Side-chain changes in a minibinder for hemolysin XhlA

The target was hemolysin XhlA from Desulfosporosinus.

Target sequence: MGNMGEQEELKTRVAVLETKNEAQECRLNSLEIDVGKKFDRLEAKLDLVLQAARSRPSWVVALTISGLMTITTGLMVYLVTYH

Starting binder sequence: MREILRKLRRLRRKVEREEDDPLSMAVASLKLFLLVIAAKKLYNKKDVKKVVREAIDILELMEEKLERRGGPDSKILIKFIEILIKILEKIIES

Co-folded model of the target and the binder:
Amino acid sequence: MGNMGEQEELKTRVAVLETKNEAQECRLNSLEIDVGKKFDRLEAKLDLVLQAARSRPSWVVALTISGLMTITTGLMVYLVTYH
Amino acid sequence: MREILRKLRRLRRKVEREEDDPLSMAVASLKLFLLVIAAKKLYNKKDVKKVVREAIDILELMEEKLERRGGPDSKILIKFIEILIKILEKIIES
């Protein structure tokens, strides 16, 4: 026969873990929203760069493309290196 | 994960609908990698792999559009895109 105190303790421990999990999910959701807002600000700045570069001579556009792709590749190497 | 995937899917729709412009594709590539970096900071490996798979799909779409467009700017960007896909595939395989 199971011990009633052990069953109540297990239920309490499960409830505590569920509450901690819910709190961690809330923190993750808040961080996700904050990161999303930072991305939106960066995206707006990148769109301004795009608009500014479109009206320029072709050699400026080529430099802009090369620079953006170099930055992108460097970020990706950093990502792979630091996991 | 909903936020990062939503933004990634919005980026995909922009790539599908925008002109075949190498400058726009270069900007989109950087935006895409910022989202991958964000996902890597926020999520576990399984969820990061899901984001990376969708990111590769977008890069392949860009490559297809650039191949149809042609020209020297498109060819250079295609080479960069192929390198980026290889790097992202390494993340999925790990």

All structures and binding effects described here were predicted by computation, and none was measured.

Trial 1. Isoleucine in place of Phe80, in the binder's fourth helix, left the ranking about the same. Both side chains rested against the target's Met69, which suggested that a smaller hydrophobic group could do the ring's job. The starting design remained the current lead.

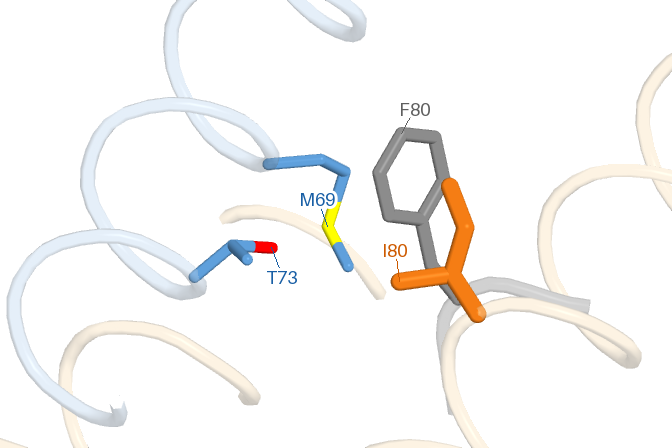
Isoleucine (orange) in place of binder Phe80 (gray), with target Met69 and Thr73 (blue). Throughout, dashed lines are the polar contacts of just the one model drawn; the description keeps to bonds found in a majority of the models.

Trial 2. Lysine in place of Leu30 and methionine in place of Lys40, both in the binder's second helix, brought a large predicted loss. Leu30 had sat against target Leu46 and Thr72, while Lys40 had touched target Leu79 and His83 and hydrogen-bonded to the latter's backbone. The variant could not be placed reliably, so its contacts were unknown. Burying a charge at position 30 was a plausible cause, but the changes were not tested separately.

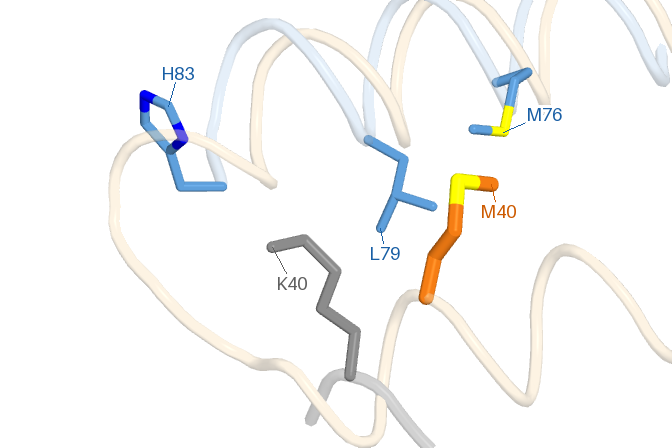
Methionine in place of binder Lys40, overlaid on the earlier design's pose, with target Met76, Leu79 and His83.

Trial 3. With glutamine in place of Glu3, in the first helix, the binder ranked level with the current lead. Glutamine still leaned on target Glu32, although a backbone hydrogen bond to that residue disappeared. Removing a negative charge beside the target's glutamate offered no net benefit, and the change was dropped.

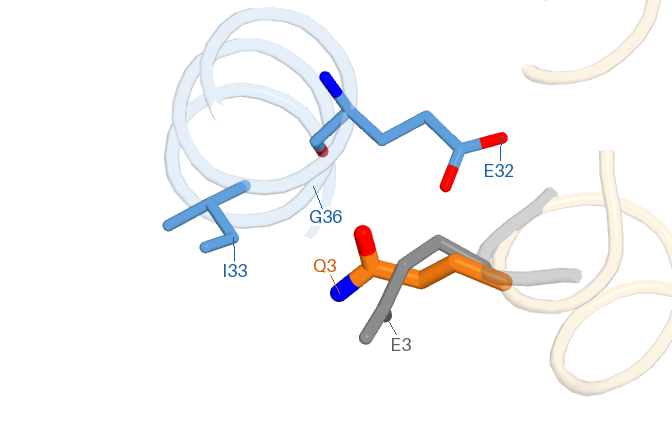
Glutamine in place of binder Glu3, near target Glu32, Ile33 and Gly36.

Trial 4. Isoleucine in place of Leu34 and arginine in place of Lys40, along the binder's second helix, made no appreciable difference to predicted binding. Isoleucine retained the contacts with target Phe39 and Leu42. Arginine stayed against target Leu79 and His83, with the hydrogen bond moving from the backbone of His83 to that of Leu79. Both changes preserved the local chemistry, and neither was kept.

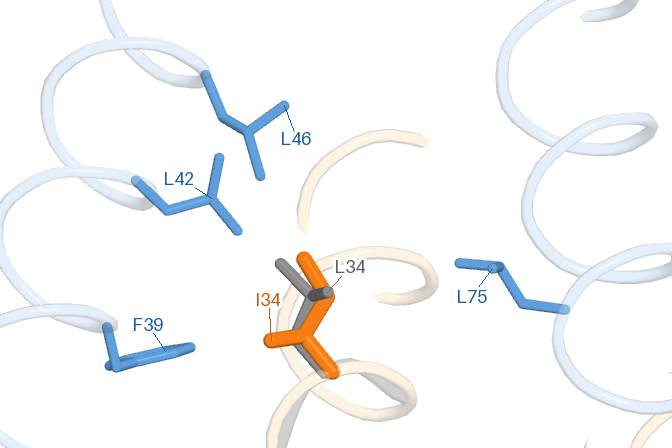
Isoleucine in place of binder Leu34, among target Phe39, Leu42, Leu46 and Leu75.

Trial 5. Leucine in place of Ala38, in the binder's second helix, was predicted to improve binding. Alanine had only grazed target Val35, whereas leucine reached both Val35 and Phe39, probably filling spare room on that nonpolar surface. Other contacts shifted too: binder Leu30, Leu34 and Val36 gained target Ile71, Leu75 and Leu79, respectively, while binder Ala26 and Val27 lost some packing. This variant became the current lead.

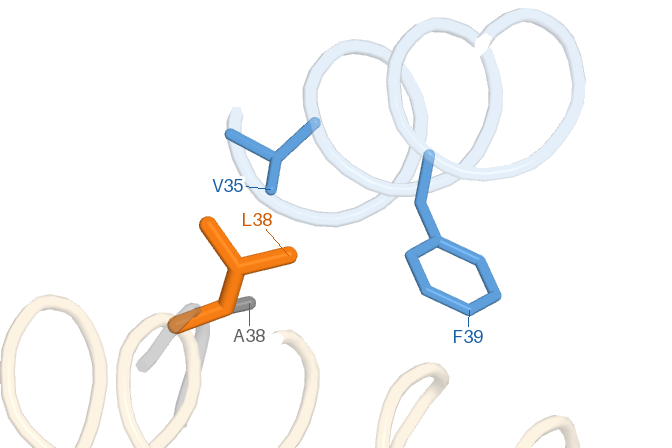
Leucine in place of binder Ala38, beside target Val35 and Phe39.

Trial 6. A binder with tryptophan in place of Leu34 ranked far worse than the current lead. Leucine had lain among target Phe39, Leu42 and Leu75, and tryptophan no longer met Leu75. Binder Phe33 and Val36 also lost touch with target Leu79, though Ala26 and Val27 of the binder recovered earlier contacts. The bulky ring may have changed how the second helix sat.

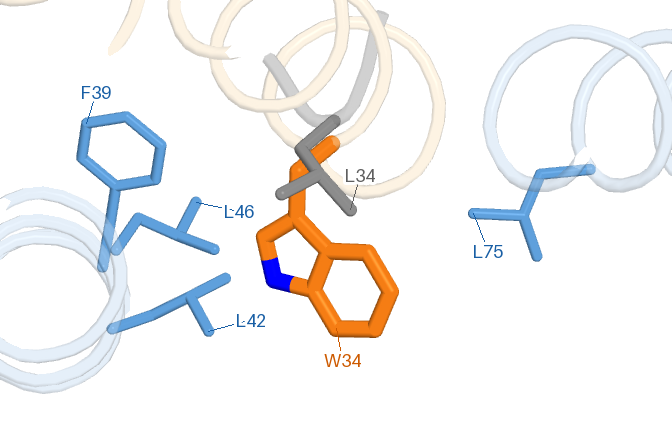
Tryptophan in place of binder Leu34, with target Phe39, Leu42, Leu46 and Leu75.

Trial 7. Glutamine in place of the binder's Leu34 was predicted to impair binding severely. It too kept target Phe39 and Leu42 but lost Leu75, and binder Ile37 also parted from that target leucine. Since glutamine is close to leucine in size, polarity was the likelier problem: an amide among hydrophobic neighbours gives up water without finding replacement hydrogen bonds.

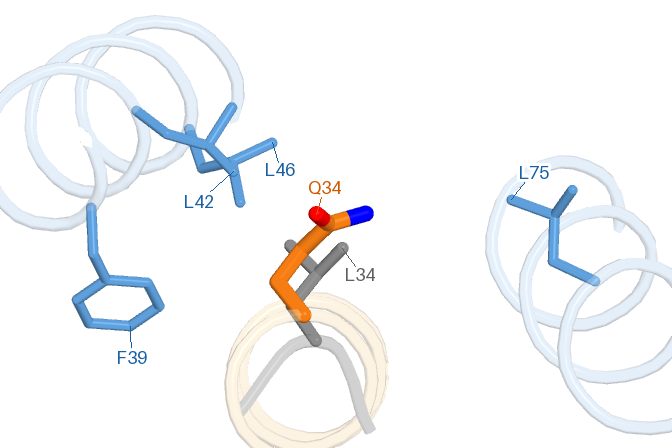
Glutamine in place of binder Leu34, with target Phe39, Leu42, Leu46 and Leu75.

Trial 8. Alanine in place of Lys7 in the binder's first helix, with asparagine in place of Phe33 in its second, ranked far worse. Lys7 had lain along target Gly36 and Phe39 and formed a salt bridge with Asp40. Phe33 had covered target Thr72, Met76 and Leu79. No dependable arrangement of the complex emerged, and removal of the charge, the ring or both could have been responsible.

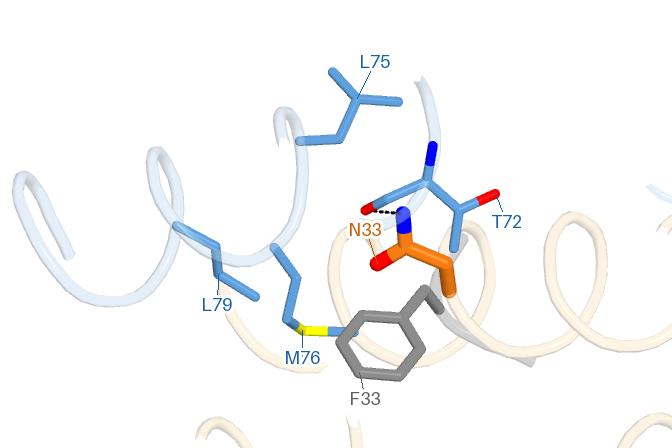
Asparagine in place of binder Phe33, near target Thr72, Leu75, Met76 and Leu79.

Trial 9. Glycine in place of Tyr43, in a binder loop, and asparagine in place of Phe80, in the fourth helix, produced a large predicted loss. Tyrosine had touched and hydrogen-bonded to target Glu32, and phenylalanine had met target Met69 and Thr72. The variant's position on the target was too uncertain to assign contacts. Each change removed an aromatic ring from the interface, so neither could be singled out.

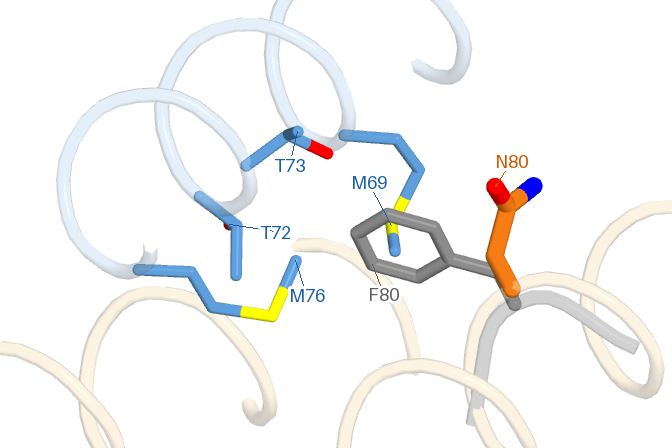
Asparagine in place of binder Phe80, near target Met69, Thr72, Thr73 and Met76.

Trial 10. Tryptophan in place of Ile83, in the binder's fourth helix, produced a predicted gain. Isoleucine had contacted only target Met76, and tryptophan kept that contact while extending to Thr73. Its broad ring presumably covered more surface, and methionine's flexible, sulfur-containing side chain is generally a good partner for aromatics. The current lead now carried Leu38 and Trp83.

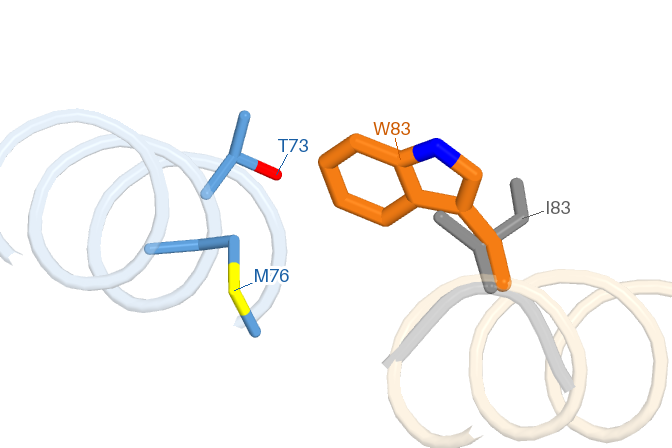
Tryptophan in place of binder Ile83, beside target Thr73 and Met76.

Trial 11. Asparagine in place of Asp21, in a binder loop, together with leucine in place of Phe33, ranked about the same. The salt bridge from position 21 to target Arg54 vanished, as did binder Ser24's hydrogen bond to it. Leucine held target Thr72, Leu75 and Met76 but not Leu79, while binder Leu88 gained target Met76. The contacts did not fully explain why these losses were tolerated. Neither change was carried forward.

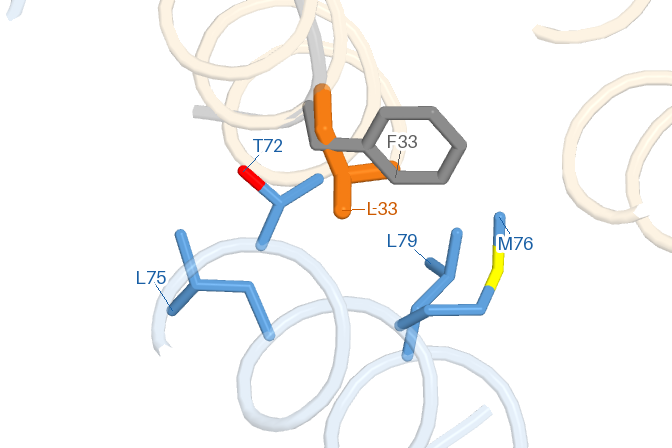
Leucine in place of binder Phe33, with target Thr72, Leu75, Met76 and Leu79.

Trial 12. With histidine in place of Phe80, the binder ranked worse. Histidine kept target Met69 but lost Thr72, and binder Leu30 slipped away from target Leu75. Because isoleucine had been tolerated here and asparagine had been part of a large loss, hydrophobic character seemed to matter more than having a ring.

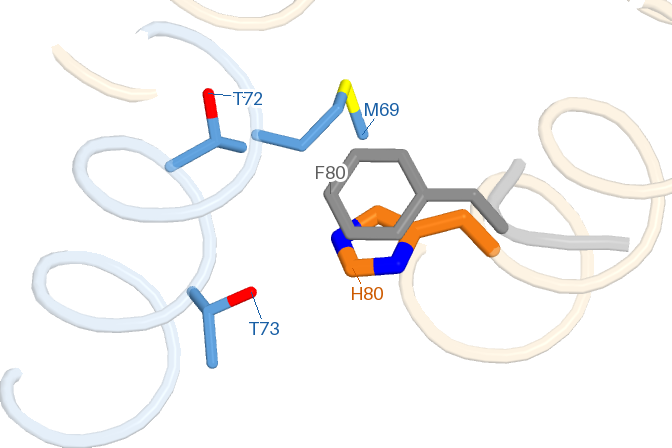
Histidine in place of binder Phe80, near target Met69, Thr72 and Thr73.

Trial 13. Phenylalanine in place of the binder's Leu38 left predicted binding essentially unchanged. The ring kept target Val35 and Phe39 and added Leu42, but binder Lys41 lost its contact with target Tyr78. The position apparently accepted either sizeable hydrophobic side chain, and leucine stayed in the current lead.

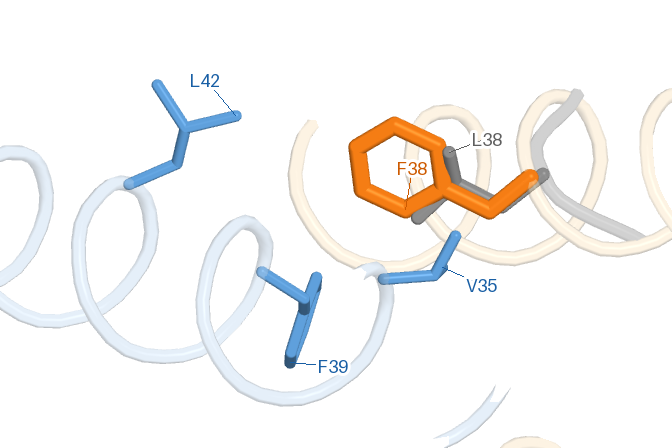
Phenylalanine in place of binder Leu38, beside target Val35, Phe39 and Leu42.

Trial 14. A binder with isoleucine in place of both Glu3 and Leu34 ranked better. Ile3 preserved the packing and backbone hydrogen bond with target Glu32 and also reached target Ile33, although binder Met1 and Arg2 lost their backbone hydrogen bonds to Glu32. Ile34 kept target Phe39 and exchanged Leu75 for Leu42. The new hydrophobic contact at position 3 may have helped, but neither change was tried alone. Both joined the current lead.

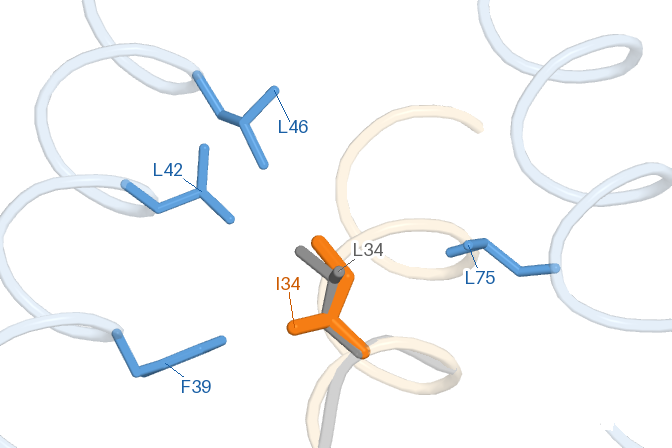
Isoleucine in place of binder Leu34, with target Phe39, Leu42, Leu46 and Leu75.

Trial 15. Arginine in place of Lys7 and glutamate in place of Arg10, in the binder's first helix, were predicted to impair binding. Arg7 reproduced lysine's contacts, including the salt bridge to target Asp40. Glu10 found no lasting partner, whereas Arg10 had paired with target Asp40 and Glu43. Binder Ile3 also lost its backbone hydrogen bond. Reversing a charge opposite this acidic patch was the likelier cause, though it was not isolated.

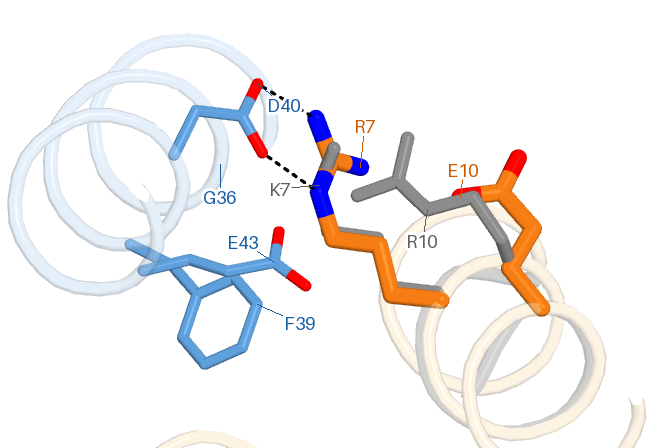
Arginine in place of binder Lys7 and glutamate in place of Arg10, with target Gly36, Phe39, Asp40 and Glu43.

Trial 16. Glutamine in place of Ile76, in the binder's fourth helix, hardly moved the ranking. Isoleucine had only brushed target Met69, and glutamine made no consistent contact. There was probably little to lose at this edge of the interface, and the current lead stood.

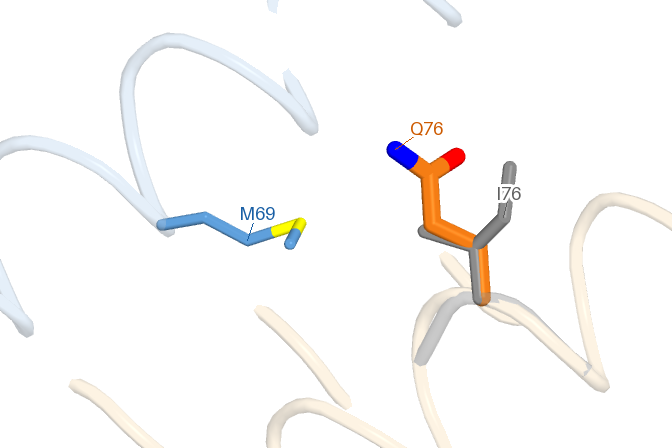
Glutamine in place of binder Ile76, near target Met69.

Trial 17. Tyrosine in place of Leu23, early in the binder's second helix, led to a large predicted loss. Leucine had nestled among target Leu50, Ala53, Arg54, Val61, Thr64 and Ile65. Tyrosine lost Ala53 and Thr64 from that set, and binder Lys31 lost its packing against target Leu46. The longer, hydroxyl-tipped ring probably fitted this mostly nonpolar pocket poorly.

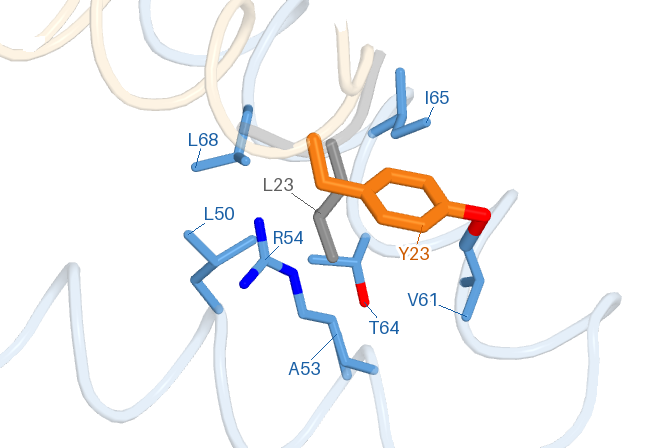
Tyrosine in place of binder Leu23, among target Leu50, Ala53, Arg54, Val61, Thr64, Ile65 and Leu68.

Trial 18. Glutamine in place of Ile76 and alanine in place of Glu93, both in the binder's fourth helix, gave neither a predicted gain nor a loss. Position 76 skimmed target Met69 before and after, and position 93 had no persistent target contact in either form. Both seemed peripheral, and neither change was kept.

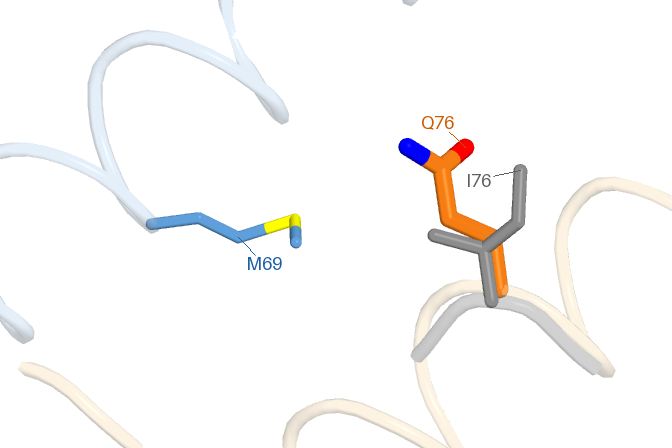
Glutamine in place of binder Ile76, shown with target Met69.

The best design overall came from trial 14. It had isoleucine in place of Glu3 and Leu34, leucine in place of Ala38 and tryptophan in place of Ile83. It ranked far better than the start, and its interface was predicted with confidence.

Final binder sequence: MRIILRKLRRLRRKVEREEDDPLSMAVASLKLFILVILAKKLYNKKDVKKVVREAIDILELMEEKLERRGGPDSKILIKFIEWLIKILEKIIES

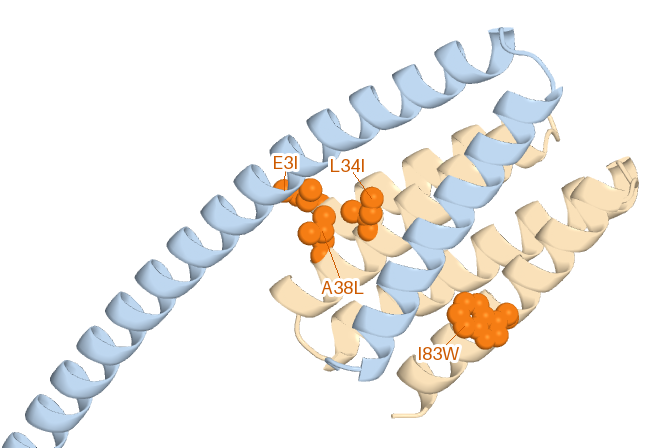
The whole final complex, with the target pale blue, the binder pale orange and the side chains that differ from the start as orange spheres.

Against this target, the predictions favored a long hydrophobic face built on the binder's second helix. Leu23 filled the pocket around target Leu50 and Val61, while binder Leu30 and Phe33 covered the surface around target Thr72. Position 34 suited leucine or isoleucine, and position 38 suited leucine or phenylalanine against target Val35 and Phe39. On the fourth helix, the predictions favored a hydrophobic residue at 80, facing target Met69, and tryptophan at 83, facing target Thr73 and Met76.

Alongside that face, the best-ranked binder kept positive Lys7, Arg10, Lys14 and Lys31 opposite the target's acidic Asp40, Glu43 and Asp47. Isoleucine at binder position 3 was favored together with isoleucine at 34, while the changes tried at 21, 76 and 93 made little difference. The predictions argued against tyrosine at 23, tryptophan or glutamine at 34, and histidine at 80. Less firmly, because the changes came in pairs, they also argued against a charge at 30, asparagine at 33 or 80, an acid at 10, and stripping the side chains from binder Lys7 or Tyr43.